Residue replacements in a minibinder against a bacterial heavy-metal-associated domain

The target was a bacterial heavy-metal-associated domain-containing protein.

Target sequence: MTTTLKVDGMTCQGCVGNVTSLLEGVIGVQSVKVTLTPGRAVVVHGEQVTPGALVDAVEGAGFDAQVQPA

Starting binder sequence: SIAREAERVKEEFREVSGEFIRRLKRVKSRREKRRLILEFIRKLRVVRIKTVRLLRRARRLGAPREDIIALEKTLRHVERQLAIQREEARRLQ

Modelled complex:
């Protein structure tokens, strides 16, 4: 399954790496691709992973995240 | 403005969190991990205090509802992160 997040608040200070690490830490996530421009994360995961859990992981570090249509 | 100050608090939250994430990748022991978590807790408490103070001032000054909601959201996320990390620190004792 694939979930796409719009992610706000990423800067040039390695935030892409931090967001990647946050999402990879969610149990059931298989791969993560984060881009800065546009601020977006594409997450491949098992069906046990909810989009809400992905949003929670990112927002728990001070970023804003919204689920996007595929 | 309240909106700009709120953004600075969120930026501080992101900076403190990012530092913790990067340092945690290099941690080699349970004791070192616990030490980093306690340091993160101390920094998060500072962010929480700043957020509470700004929220109180924004309410007193009649700031736009969207600014109040944004600050309340930030406070919830900081408090949730504090709770998570306090529990993890207890587990690692």
């Amino acid at each position: 399954m694939t979930t796409t997040l719009k992610v706000d608040g990423m800067t040039c200070q390695g935030c892409v790496g931090n967001v990647t690490s946050l999402l990879e830490g969610v149990i059931g996530v298989q791969s993560v691709k984060v881009t800065l421009t546009p601020g977006r994360a594409v997450v491949v995961h098992g069906e046990q992973v909810t989009p809400g859990a992905l949003v929670d992981a990112v927002e728990g570090a001070g970023f804003d995240a919204q689920v996007q249509p595929a | 403005s309240i909106a700009r100050e709120a953004e600075r608090v969120k930026e501080e939250f992101r900076e403190v969190s990012g530092e913790f994430i990067r340092r945690l990748k290099r941690v080699k022991s349970r004791r070192e991990k616990r030490r980093l978590i306690l340091e993160f807790i101390r920094k998060l408490r500072v962010v929480r205090i700043k957020t509470v103070r700004l929220l109180r001032r924004a309410r007193r000054l009649g700031a736009p509802r969207e600014d109040i909601i944004a600050l309340e959201k930030t406070l919830r996320h900081v408090e949730r992160q504090l709770a998570i990390q306090r529990e993890e620190a207890r587990r690692l004792q």

All structures and binding effects described here came from computation, and none should be taken as an experimental result.

The first mutant, V9I+H77R, ranked higher than the starting design. His77, on the binder's third helix, had rested against the target's Glu59 and hydrogen-bonded to it. Arginine stayed against that glutamate and formed a salt bridge, a reasonable match for an acidic surface. Position 9, on the first helix, had no lasting target contact as valine or isoleucine, though it may still have contributed. Both replacements were kept, and this design became the reference.

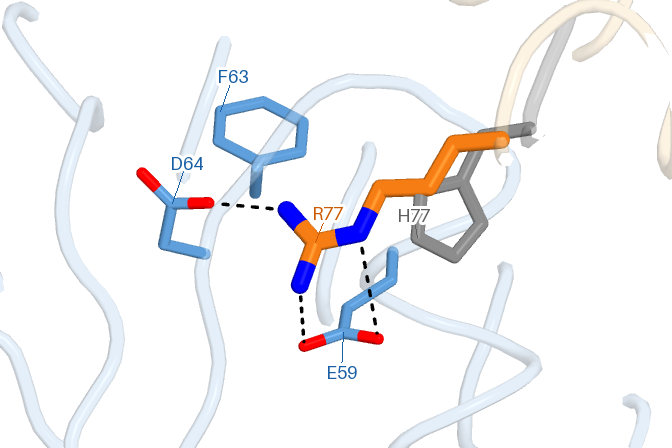
H77R near the target's Glu59, Phe63 and Asp64, with the old side chain in gray, the new one in orange and target residues in blue. Throughout, dashed lines are the polar contacts of just the one model drawn; the description keeps to bonds found in a majority of the models.

With K10A+F13I, computed binding went down sharply. On the binder's first helix, Lys10 had paired with the target's Asp64, while Phe13 lay across the target's Gly60, Ala61 and Gly62. Such small residues leave backbone exposed, which a flat ring can cover well. The mutant could not be placed reliably on the target, and either the lost charge or the lost ring could have been responsible.

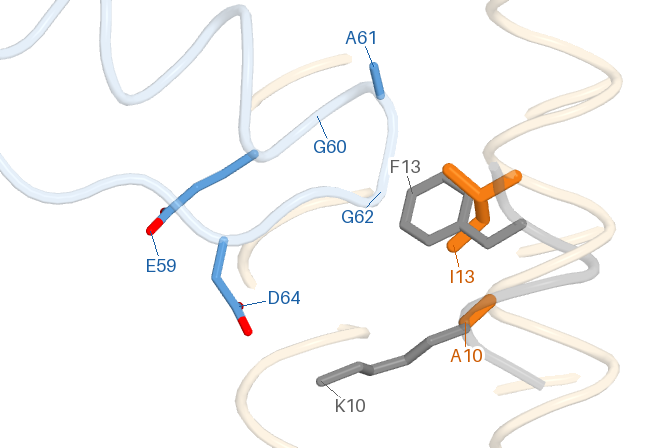
K10A and F13I beside target residues Glu59 to Gly62 and Asp64.

I49R+R77N ranked much higher than the reference. The binder's Asn77 still touched the target's Glu59 but gave up the salt bridge, and position 49, on the second helix, made no persistent target contact before or after. The contacts did not explain the gain, which could have come from either replacement. Both passed into the new reference.

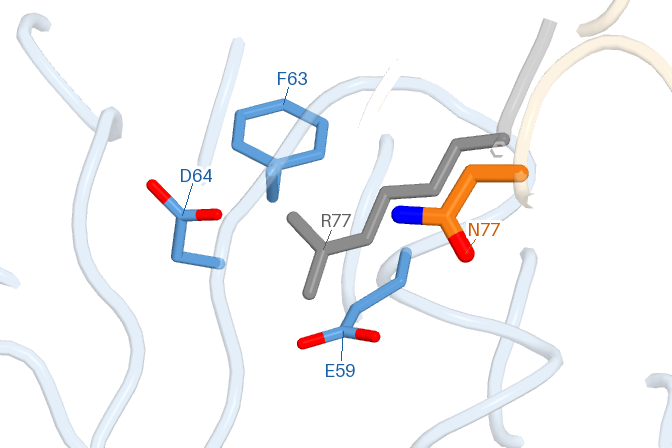
R77N with the target's Glu59, Phe63 and Asp64.

Computed binding rose with F20Y+V52I. Neither position, on the binder's first and second helices respectively, engaged the target consistently in either form. The added hydroxyl and methylene groups may have adjusted how the helices fitted together, but the interface offered no explanation. This mutant became the reference, carrying all the replacements accepted before it.

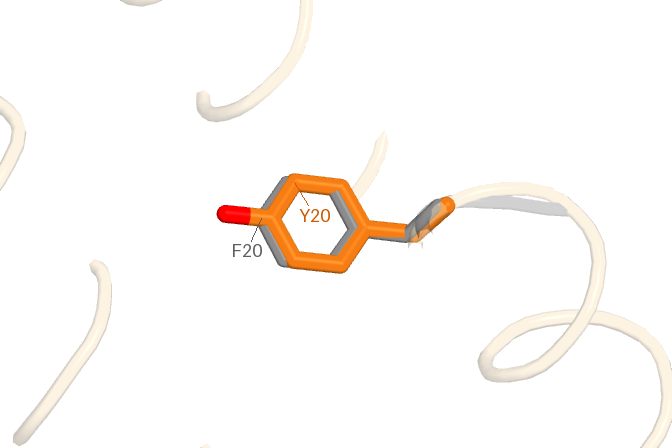
F20Y, with no target residue near enough to be drawn.

F13V+N77R ranked far lower and was set aside. Valine removed the binder's ring from the target's Gly60 to Gly62 stretch, while arginine returned beside the target's Glu59. No dependable binding arrangement emerged. Since arginine had been accommodated at 77 earlier, the shortened side chain at 13 was the likelier cause.

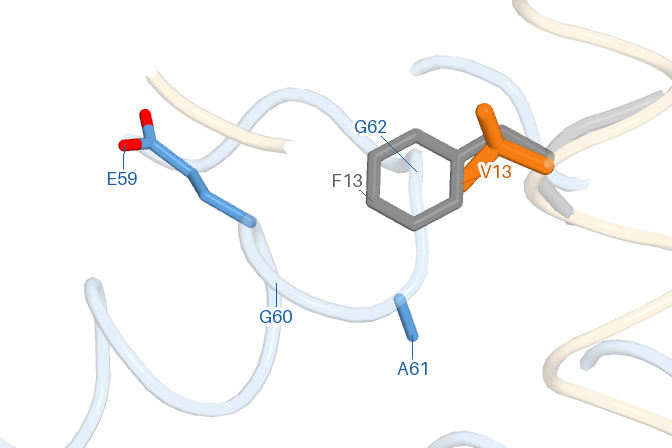
F13V next to the target's Glu59, Gly60, Ala61 and Gly62.

For F13V+I21V, computed binding fell steeply. Besides Phe13, this mutant trimmed the binder's Ile21, two turns farther along the first helix, which had nestled against the target's helical residues Asn18 and Leu22. Both replacements reduced the nonpolar surface available for burial, but the modelled complex was too uncertain to show which mattered more.

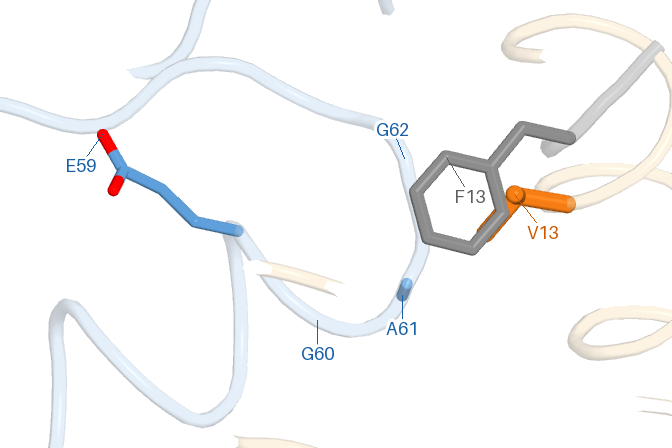
F13V and the target segment from Glu59 to Gly62.

F13V+R26H also landed well below the reference. This time the complex could be interpreted: the binder's Val13 reached the target's Ala61 and Gly62 but no longer Gly60. Two hydrogen bonds disappeared, from the binder's Ser17 to the target's Ala61 backbone and from the binder's Lys25 to the target's Ser21. The binder's Arg14 gained a backbone-to-backbone hydrogen bond with Ala61. Position 26 had no regular target contact either way, so I suspected that the missing ring had altered how the first helix sat.

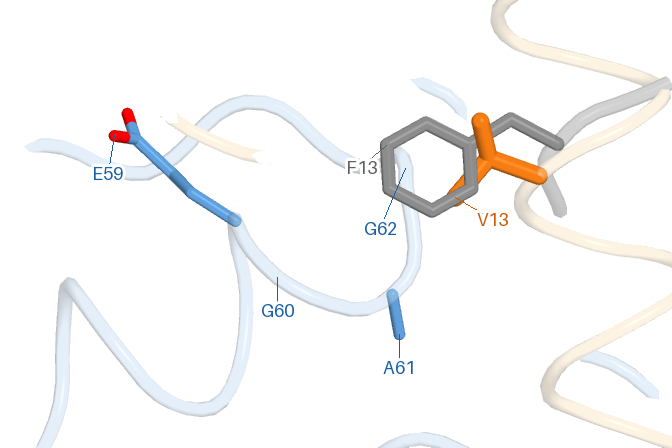
F13V shown with Glu59, Gly60, Ala61 and Gly62 of the target.

E15Y+N77R brought computed binding down. Where the binder's Asn77 had simply touched the target's Glu59, arginine formed salt bridges with both Glu59 and Asp64, but the binder's Lys73 lost its own bridge to Glu59. The two basic side chains may have competed for one carboxylate. Position 15, on the first helix, had no stable target contact, yet its replacement could not be excluded as a cause. Asn77 stayed in the reference.

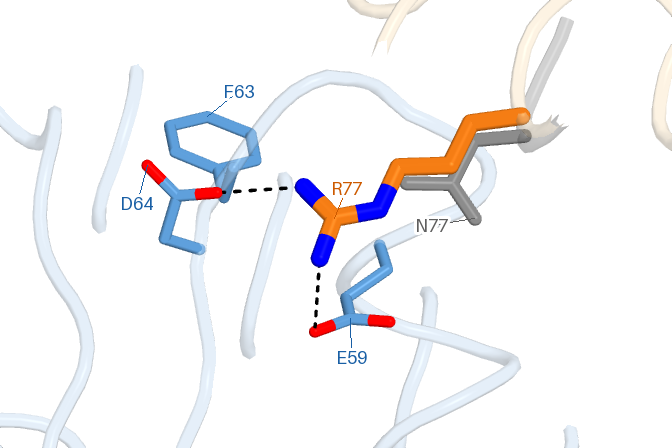
N77R facing the target's Glu59, Phe63 and Asp64.

K10H+R22Y dropped far down the ranking, and its position on the target was left unresolved. Histidine is shorter than lysine and mostly uncharged at neutral pH, making it a poor substitute in the binder's salt bridge to Asp64 on a target strand. The binder's Arg22 had only grazed the target's Asn18. The lost charge at 10 seemed the more probable cause, although a bulky tyrosine at 22 might also have interfered.

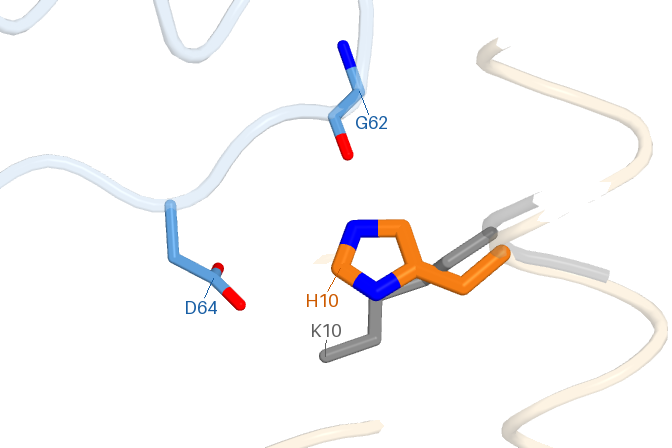
K10H near the target's Gly62 and Asp64.

A large fall in computed binding followed R14E+Q81A. The binder's Arg14 had lain against the target's loop residues Gly9, Gly62 and Phe63, hydrogen-bonding to the backbone of both glycines. Glutamate cannot donate such bonds, and it merely brushed the target's Thr11. On the binder's third helix, Ala81 touched the target's Gly60 but lacked glutamine's hydrogen bond to its backbone.

The binder also shifted. Its Ile21 and Phe40 met the target's Ala61, and its Arg80 met Glu59, while its Lys10 let go of Asp64 and its Phe13 left Gly60 and Ala61. The backbone hydrogen bonds had probably helped hold the original alignment.

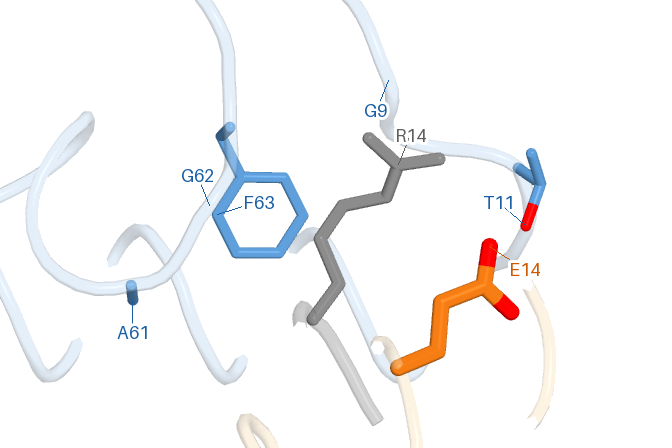
R14E among the target's Gly9, Thr11, Ala61, Gly62 and Phe63.

R26H+E87A left computed binding essentially unchanged, and the reference was retained. These binder positions, on the first and third helices, had no sustained contact with the target before or after. The apparent tolerance of His26 strengthened the case that valine at 13 had caused the fall with F13V+R26H.

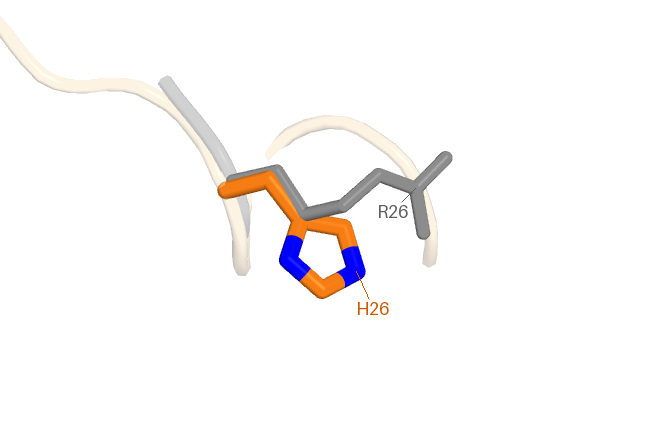
R26H, with no target residue within drawing distance.

F13I+K73N ranked much lower, with no trustworthy model of the complex. Neutral asparagine could not reproduce the salt bridge from the binder's Lys73, on the third helix, to the target's Glu59. Isoleucine kept position 13 hydrophobic, but its branched shape was presumably a poor match for the target's glycine-rich patch. The two effects could not be separated.

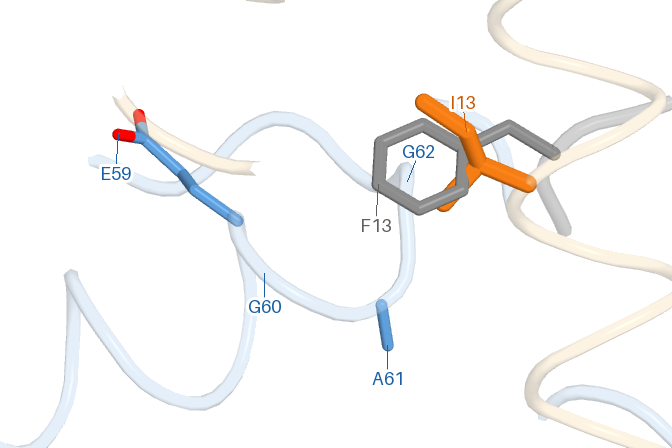
F13I alongside the target's Glu59 to Gly62.

Computed binding went down heavily with N77S+R80D. The binder's Asn77 and Arg80 had leaned against Glu59 and Asp56, respectively, on one target helix. Serine shortened the first side chain, and aspartate put a negative charge near an already acidic surface. Repulsion was a plausible reason, but the mutant had no reliable placement in which to check it.

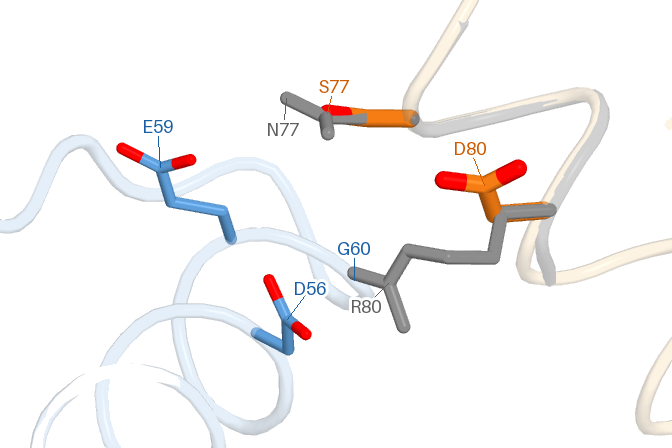
N77S and R80D laid onto the reference pose, with the target's Asp56, Glu59 and Gly60.

N77K+Q85W finished a long way below the reference. Lysine put a long, positive side chain where the binder's Asn77 had met the target's Glu59. Tryptophan added bulk farther along the third helix, where Gln85 had made no lasting target contact. The complex was poorly defined, and the earlier contacts did not account for so large a drop.

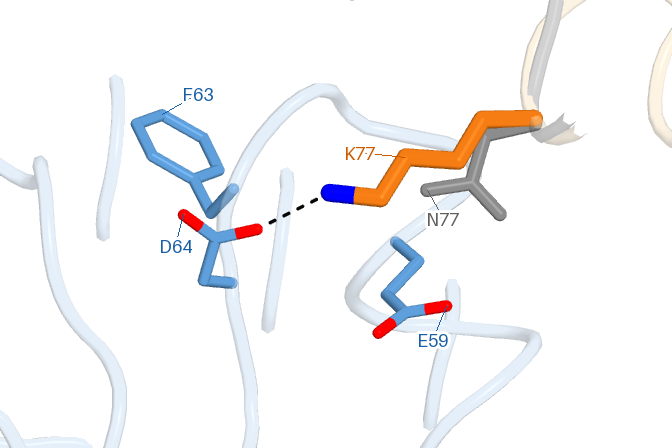
N77K close to the target's Glu59, Phe63 and Asp64.

R14K+Q81M lowered computed binding greatly and yielded no convincing complex. Lysine preserved the charge of the binder's Arg14, but not the broad guanidinium group suited to bonding with both Gly9 and Gly62 of the target. Methionine could not replace the hydrogen bond from the binder's Gln81 to the target's Gly60. Positive charge at 14 was thus not enough when Gln81 was also replaced.

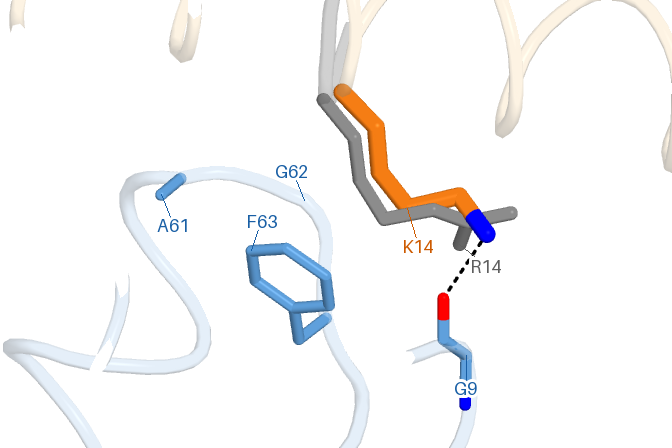
R14K with the target's Gly9, Ala61, Gly62 and Phe63.

With K10A+F13N, the ranking fell a long way. Alanine removed the binder's charged partner for the target's Asp64, and asparagine offered a small polar group where the ring had covered the target's Gly60 to Gly62. As with K10A+F13I, the binder had no well-determined position, and the loss could not be assigned to one replacement.

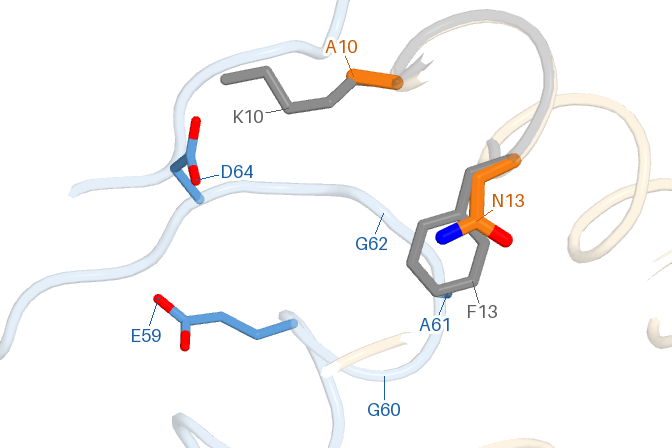
K10A and F13N superimposed on the reference pose, with target residues Glu59 to Gly62 and Asp64.

I21V+R80D sent computed binding far down, again without a credible arrangement of the two proteins. The binder's Val21 had less reach toward the target's Asn18 and Leu22, and its Asp80 brought a like charge toward the target's Asp56. Each replacement had appeared in another low-ranking mutant, but neither was tested alone.

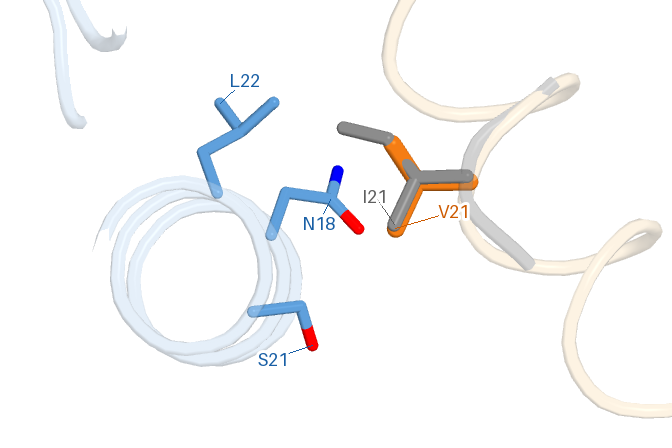
I21V by the target's Asn18, Ser21 and Leu22.

The best design overall was the fourth mutant, which differed from the start by V9I+F20Y+I49R+V52I+H77N. It ranked far higher than the starting design, and its interface was predicted with confidence. Of those five positions, only 77 was in steady contact with the target.

Final binder sequence: SIAREAERIKEEFREVSGEYIRRLKRVKSRREKRRLILEFIRKLRVVRRKTIRLLRRARRLGAPREDIIALEKTLRNVERQLAIQREEARRLQ

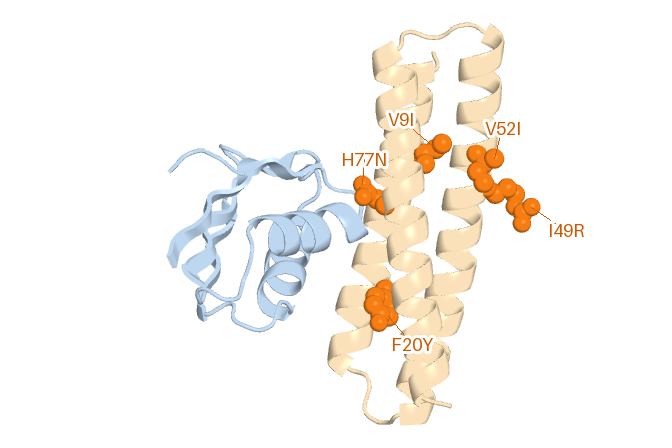
The final complex, with the target in pale blue, the binder in pale orange and side chains differing from the start as orange spheres.

The predictions favored a binder whose first helix covered the target's Gly60 to Gly62 stretch with a flat aromatic ring, Phe13, and whose Arg14, Ser17 and Gln81 hydrogen-bonded to exposed target backbone. Farther along, the binder's Ile21 supplied nonpolar bulk against Asn18 and Leu22, and its Lys25 bonded to Ser21. The target's acidic Asp64, Glu59 and Asp56 were met by the binder's basic Lys10, Lys73 and Arg80, respectively, with a compact, neutral Asn77 also beside Glu59.

Because replacements came in pairs, the preferences at single positions remained inferences. On that footing, the predictions favored keeping these side chains and avoiding smaller ones at 13 and 21, loss of positive charge at 10 or 73, and an acid at 14 or 80. They also argued against giving up the backbone hydrogen bonds from 14 and 81, or replacing Asn77 with a long basic residue just to add a salt bridge.